The site on this target, a type 11 methyltransferase from Alphaproteobacteria, poses a problem of mixed chemistry. Tryptophan, methionine and leucine side chains lie among acidic and basic ones, so a binder must cover greasy surface while accommodating both kinds of charge. The binder here is a nanobody. All structures and changes in binding are computed, with none measured experimentally.

Target sequence: MRLDVTEFRAFYDSPLGAVTRRLLRRRLREMWPDLHGLTLLGLGYATPFLRPFRDSETRVIALMPGPQGVTRWPRRGPAAVALSEETLLPLADGSVDRILLLHELELATDLRPLLREIWRVLAPEGRILAVVPNRRGIWARLDITPFGAGQPFSLGQIEQTLRGAMFEPRRSLPALYLPPTRRRFLLRTAPFWERLGSRWSKGFAGVWLVEASKSLYALTPPGERASARIPLKNKVLVPSARRSDPASETARRGG

Starting nanobody, numbered sequentially rather than by an antibody scheme: QVQLQESGGGLVQAGGSLRLSCAASGFSISTYMIGWYRQAPGKEREFVAAISSGGRTGYADSVKGRFTISRDNAKNTVYLQMNSLKPEDTAVYYCAAINQYETPYPQYWGQGTQVTVSS

The predicted pose of the binder on its target:
Amino acid sequence: MRLDVTEFRAFYDSPLGAVTRRLLRRRLREMWPDLHGLTLLGLGYATPFLRPFRDSETRVIALMPGPQGVTRWPRRGPAAVALSEETLLPLADGSVDRILLLHELELATDLRPLLREIWRVLAPEGRILAVVPNRRGIWARLDITPFGAGQPFSLGQIEQTLRGAMFEPRRSLPALYLPPTRRRFLLRTAPFWERLGSRWSKGFAGVWLVEASKSLYALTPPGERASARIPLKNKVLVPSARRSDPASETARRGG
Amino acid sequence: QVQLQESGGGLVQAGGSLRLSCAASGFSISTYMIGWYRQAPGKEREFVAAISSGGRTGYADSVKGRFTISRDNAKNTVYLQMNSLKPEDTAVYYCAAINQYETPYPQYWGQGTQVTVSS
């Protein structure tokens, strides 16, 4: 289920959205302080969080899913955003060093093909950084922000999902302890809530930030790791154009 | 026939260097990610280094800074330059080819080449 791009833009243009953007940008910079010389891809609705990285010698690309729609970014100069099919990214194998996922994984129609495609385009030493609503947090349970849409994650759930898709979680950071509110004077209390949350319980943060690397350690699909054997048969070895053989001829021997 | 053939292994003293080669036949490596893996006696096979079809590289933490992977698509060959070798690098080294569009798992393996690092 996807939110429309105008809903995301409206949120990030609101006072709550602006505070949210600032708080999360700080945490993102803590995890990725310098991307000089790297290629950064933003997936989902990530553009509010890509601007801090554009001031370096970082190549920044944004791809927005078709059902969400696209809005111009940056607002001035050449556009650096495009619509894209989530399961067929217009990027070469191993071409992207960093992938920032915002409003993406929790809203995806089918996580497996999406994560496979993300894995494909990520460079061997590349990292992804996923920001997902925390299932235990208030933001995921309320409908008043985009973080309440989609399927939220616990930390364990997102880490397990990433491992199943051949990513290795490296680091996680809870963020966004501010209760969502439209009242401007209460937004001034954001530093207090961030300090209070970090000291009391990280489990009630609004989101999880999870950094993961491309896993190259798995030698066989998960269901086959009990064997010491090198991968079973070369199913790939038979990509022959089987156009000739009348499969009906062999398949008709039913009973 | 699709084959990967490793060569260049041997015995070397700690601190020394070796260069492994992985020559492919029966297919072009130009669209494959090629990885080097190693297996010490009594241990599971582990990742060492990989190079994408576009030339981007990645290394296991234990070898980063000491090993360099490279590819020469014209020779259909991938190399692993191993410097500052340590006794714990002793293992059989395998190369593997991964078609990232189909699966994240290695699809073709070489027969392996022994690297022994004496102290």

At the start, the binder's CDR3 loop lies against target Arg116, Trp119 and Met166. CDR2 meets target Asp97, Pro124 and Glu125, while the framework covers target Leu216 and Leu219. Each step mutates the working design, meaning the best binder so far, and is compared with it.

Step 1. Is it true that M33L makes the nanobody bind more poorly?

Result: No, predicted binding is comparable. In CDR1, binder Met33 rests against target Trp119 and Leu216. Leucine keeps only the Leu216 contact as the pose shifts, suggesting that a shorter hydrophobic side chain suffices. The working design stays unchanged.

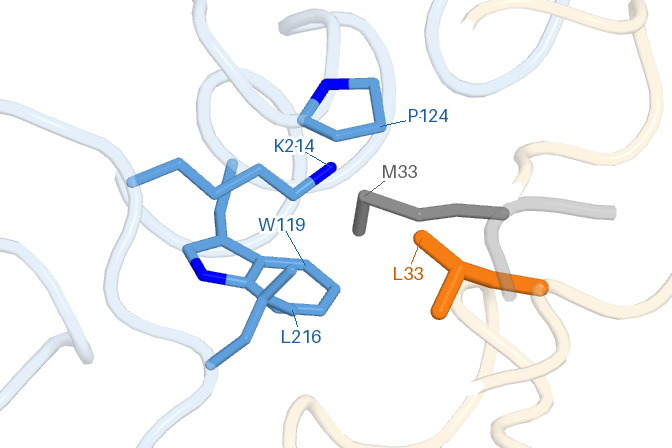
M33L is shown with the old side chain in gray, the new in orange, and target Trp119, Pro124, Lys214 and Leu216 in blue. In every panel, a dashed line is a polar contact in that particular model; the text follows the consensus of the predictions, so the two can differ.

Step 2. Is M33I/Y105W an improvement or a regression?

Result: A large predicted regression, and the pair is dropped. Beforehand, binder Met33 touches target Trp119 and Leu216, and Tyr105 in CDR3 lies against target Met166, Ala218, Thr220 and Pro221. The variant cannot be placed reliably. Isoleucine's branching or tryptophan's bulk may fit badly, but their effects cannot be separated.

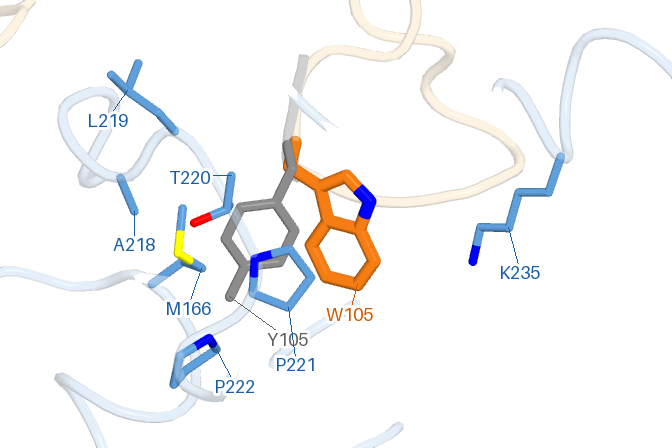
Y105W is overlaid on the earlier pose, near target Met166, Ala218, Thr220 and Pro221.

Step 3. Is T31I/M33L deleterious to binding?

Result: No, it is predicted to be advantageous, and both CDR1 mutations enter the working design. Binder residue 31 only grazes target Asp93 before and after, and Leu33 has no consistent contact. The pose shifts, and binder Gln100 trades a hydrogen bond to the target's Arg120 backbone for one to Lys214. Since M33L alone is neutral, T31I probably contributes, though its own contacts do not explain how.

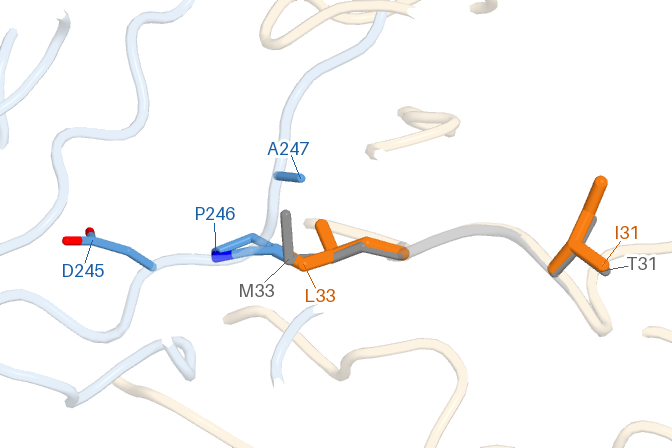
T31I/M33L is shown with the old binder overlaid on the variant's pose, alongside target Asp245, Pro246 and Ala247.

Step 4. Does Y32H leave binding increased, decreased or unchanged?

Result: Decreased in the prediction, so binder Tyr32 stays. Neither side chain at this CDR1 position holds a steady target contact, yet the pose moves and binder Gln100 loses its backbone hydrogen bond to target Arg116. Tyrosine may support the binding loops indirectly.

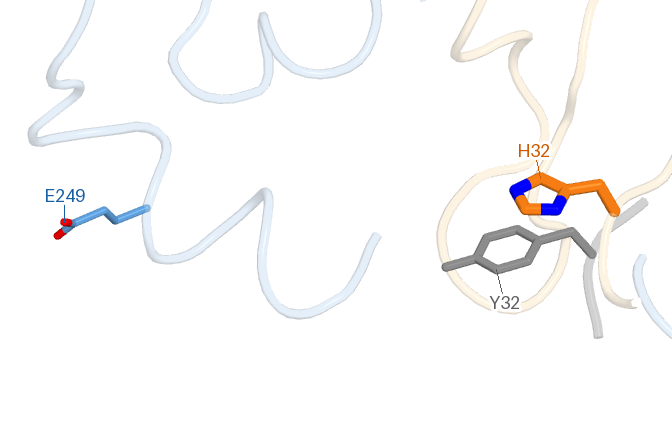
Y32H is shown with target Glu249.

Step 5. Is Q100D/P104G worth making?

Result: Probably not; binding is predicted to fall sharply, and neither mutation is kept. In CDR3, Gln100 touches target Asp93 and hydrogen-bonds to Arg116 and Lys214, while binder Pro104 nestles against target Arg116, Trp119 and Met166. No dependable pose emerges afterward. Aspartate might repel target Asp93, while glycine removes a packing surface and may loosen the loop. Either could be responsible.

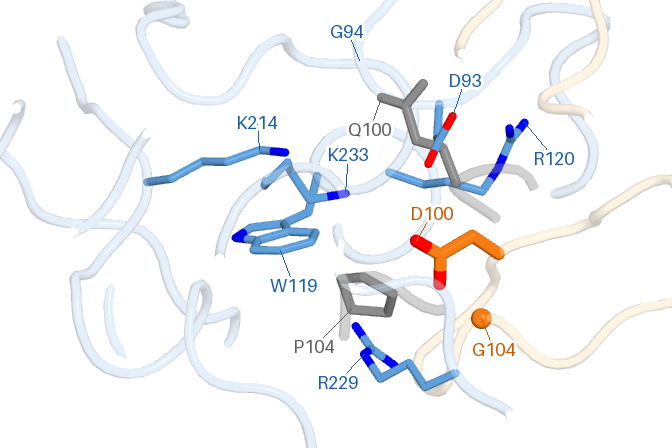
Q100D/P104G is shown with target Asp93, Trp119, Arg120 and Lys214.

Step 6. If we make G58L, do we lose affinity?

Result: Yes, predicted affinity falls, so glycine stays. Gly58 in CDR2 only brushes target Pro124 and Glu125, whereas leucine presses against both and against Leu216. However, the pose shifts: binder Arg56 loses its hydrogen bond to target Ser95, and binder Tyr59 and Lys64 lose their hydrogen bond and salt bridge to target Glu125. The added packing apparently fails to repay these losses.

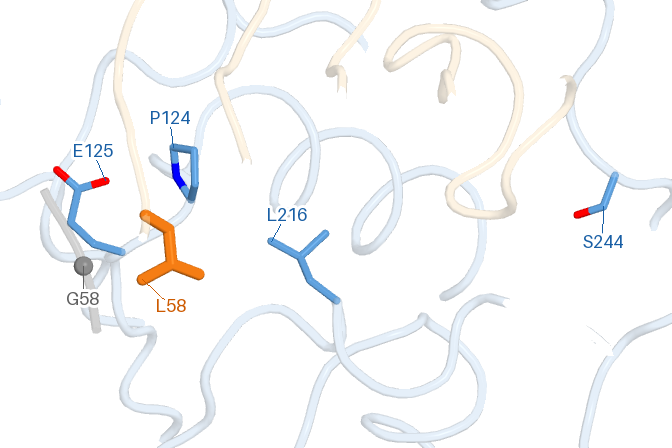
G58L is shown with target Pro124, Glu125 and Leu216.

Step 7. A colleague expects G58H to bind more poorly than the working design; does the prediction agree?

Result: Yes, predicted binding is far weaker, and the mutation is discarded. Binder Gly58 sits lightly beside target Pro124 and Glu125, while histidine yields no trustworthy pose. Taken with leucine, this suggests there is little room for a bulky side chain.

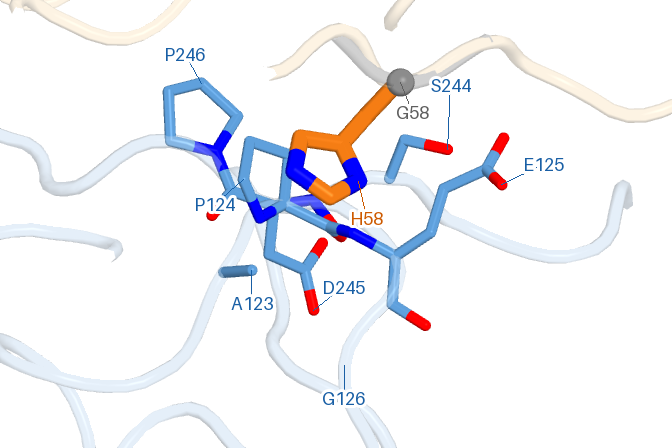
G58H is overlaid on the earlier pose, near target Ala123, Pro124, Glu125 and Gly126.

Step 8. For binding, is R56G an advance or a setback?

Result: A large predicted setback, so arginine stays. Arg56 in CDR2 forms a salt bridge with target Asp97 and a hydrogen bond to the Ser95 backbone. Glycine has no side chain to offer either, and the binder's placement becomes uncertain. Arginine likely acts as an anchor.

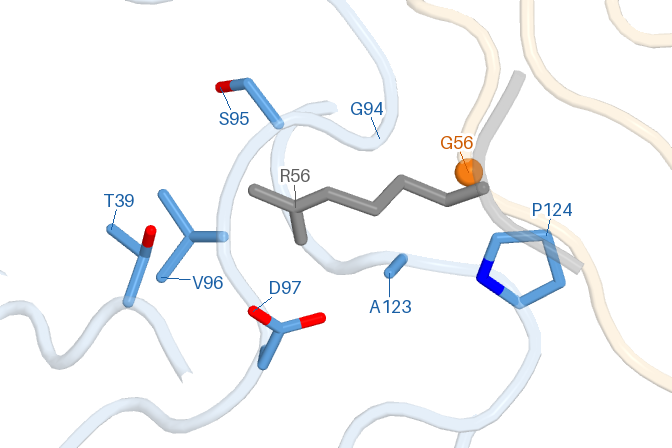
R56G is shown with target Ser95, Asp97, Ala123 and Pro124.

Step 9. Does P106Y harm binding?

Result: Yes, it is predicted to be harmful and is left out. Pro106 in CDR3 scarcely meets target Tyr217 and Leu219. Tyrosine reaches target Lys235, but despite some new contacts in the shifted pose, binder Gln100 loses its hydrogen bonds to target Arg116 and Lys214. Proline may matter mainly for loop shape.

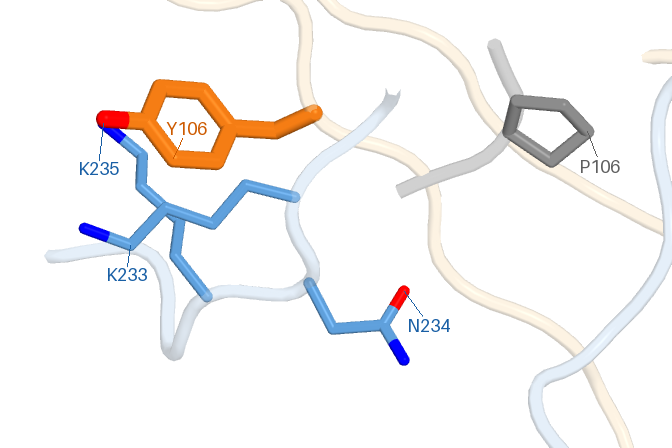
P106Y is shown with the old binder overlaid on the variant's pose, near target Lys233, Asn234 and Lys235.

Step 10. How should binding with P104L be classified: increased, decreased or unchanged?

Result: Greatly decreased, by prediction, so proline stays. Binder Pro104 fits against target Arg116, Trp119 and Met166, while the leucine variant finds no convincing pose. Hydrophobicity alone seems insufficient; the compact ring or its backbone constraint probably counts.

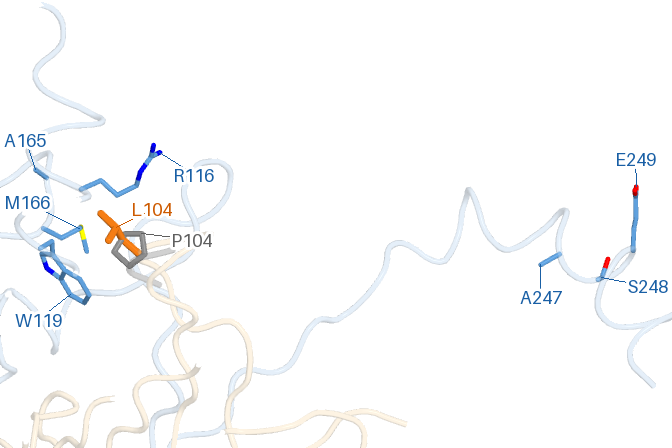
P104L is shown with target Arg116, Trp119 and Met166.

Step 11. Would T103S be worthwhile?

Result: Probably, yes. A gain in binding is predicted, and the mutation joins the working design. This CDR3 change removes a methyl group and keeps the hydroxyl. The pose shifts, but both residues merely skim target Arg116, so the contacts leave the gain unexplained.

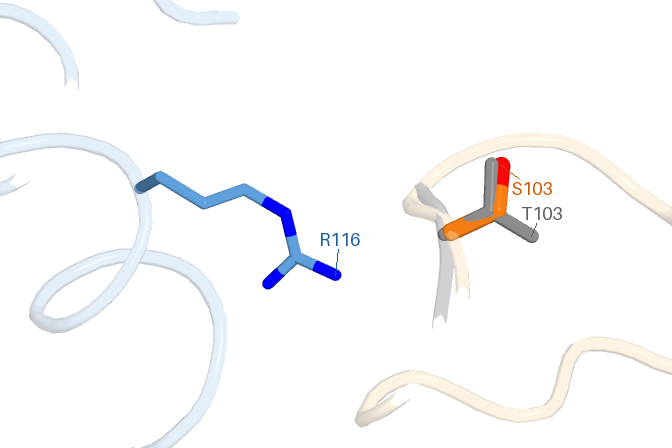
T103S is shown with the old binder overlaid on the variant's pose, beside target Arg116.

Step 12. Does Y101R cost us affinity?

Result: No, predicted affinity rises, and the mutation is carried forward. Tyr101 in CDR3 leans on target Asp93 and Arg120. Arginine keeps the Arg120 contact and forms a salt bridge with Asp93. That attraction plausibly outweighs the repulsion between the two arginines.

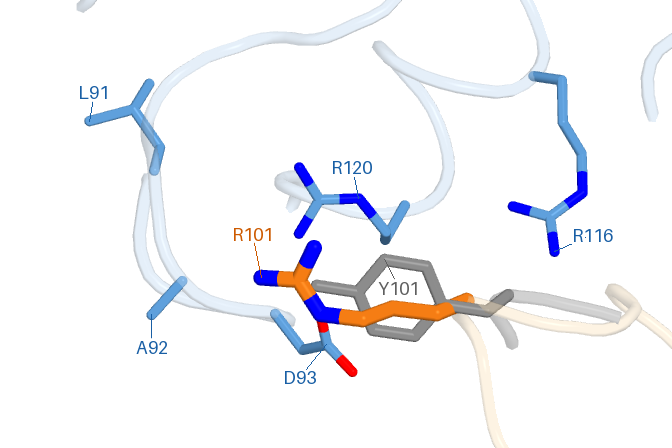
Y101R is shown with target Asp93, Arg116 and Arg120.

Step 13. Is it true that Q100L/S103M weakens binding?

Result: Yes, predicted binding drops steeply, and the pair is set aside. Binder Leu100 touches target Asp93, Trp119 and Arg120, but Gln100's hydrogen bonds to target Arg116 and Lys214 are gone. Binder Met103, like serine, hardly reaches target Arg116. The lost bonds are a plausible cause, though neither mutation is tested alone.

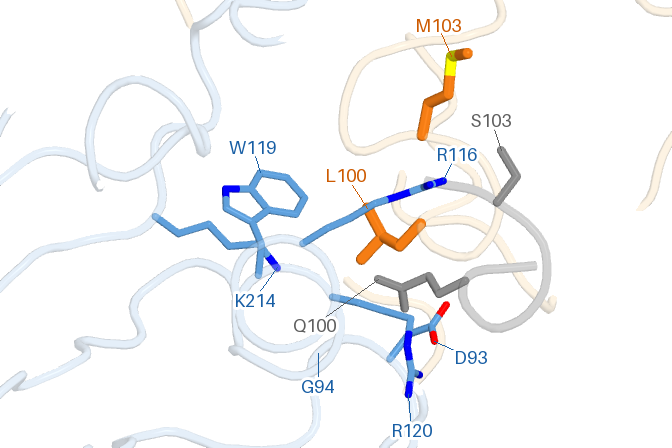
Q100L/S103M is shown with target Asp93, Arg116, Trp119, Arg120 and Lys214.

Step 14. Is P106K an improvement or a regression?

Result: A severe predicted regression, so it is not adopted. Binder Pro106 now just grazes target Tyr217, and lysine finds no lasting partner. As the pose shifts, binder Leu33 leaves target Leu216, and binder Tyr37 and Arg45 leave target Ala218. This again suggests a structural role for proline.

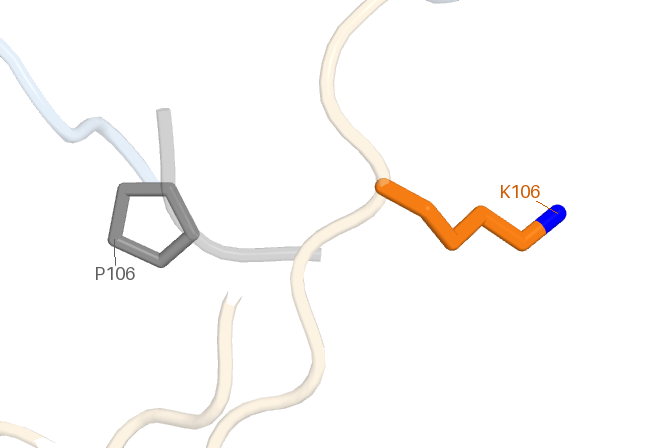
P106K is shown with the old binder overlaid on the variant's pose, with no target residue near enough to draw.

Step 15. Is R56K/R101E deleterious?

Result: Yes, strongly so in the prediction, and both arginines stay. The binder adopts a different pose, with Lys56 touching target Leu88 and pairing with Glu117 instead of Asp97. Binder Glu101 only brushes target Ala92, and the bridge to Asp93 is lost. Charge reversal and lysine's more limited hydrogen bonding may both contribute.

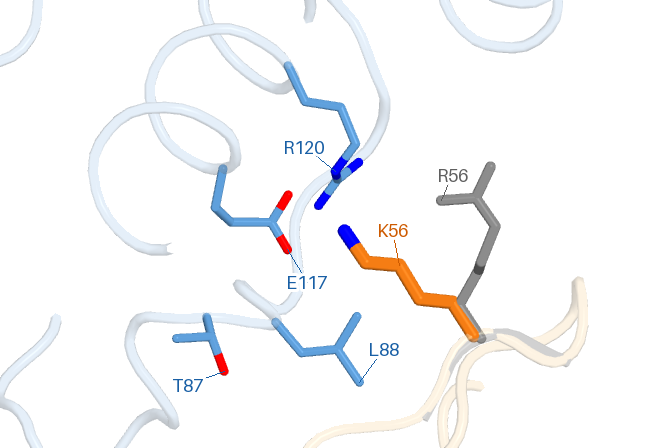
R56K is shown with the old binder overlaid on the variant's pose, near target Leu88, Glu117 and Arg120.

The best design overall carries T31I/M33L/Y101R/T103S. It is predicted to bind far better than the start, with a confidently modelled interface.

Final sequence: QVQLQESGGGLVQAGGSLRLSCAASGFSISIYLIGWYRQAPGKEREFVAAISSGGRTGYADSVKGRFTISRDNAKNTVYLQMNSLKPEDTAVYYCAAINQRESPYPQYWGQGTQVTVSS

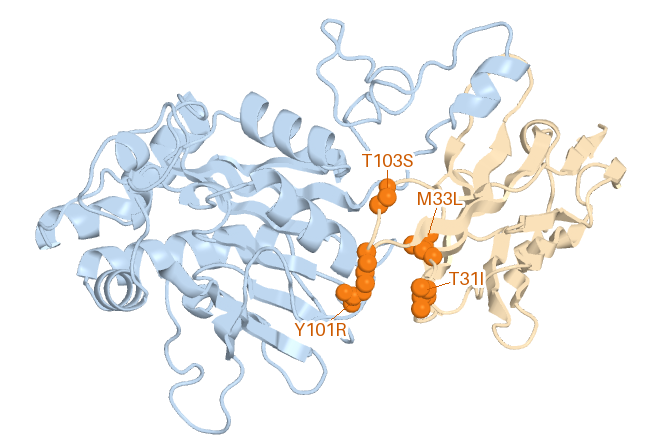
The final complex shows the target in pale blue and the binder in pale orange, with the T31I/M33L/Y101R/T103S side chains as orange spheres.

For this target, the predictions favor arginines at binder positions 56 and 101, facing target Asp97 and Asp93. They favor a hydrogen-bonding glutamine at binder position 100 for target Arg116 and Lys214, and a compact proline at 104 against target Trp119 and Met166. Binder Gly58 appears to leave room for Tyr59 and Lys64 to engage target Glu125. Hydrophobic cover comes from binder Leu33, Tyr37 and Phe47 on target Leu216, and from binder Tyr105 on target Met166 and Leu219.

Binder residues with little contact also seem to count: the predictions prefer Ile31 (tested with Leu33), Tyr32, Ser103 and Pro106. They argue against adding bulk at position 58, giving up the salt bridges to the target's aspartates, or replacing either CDR3 proline.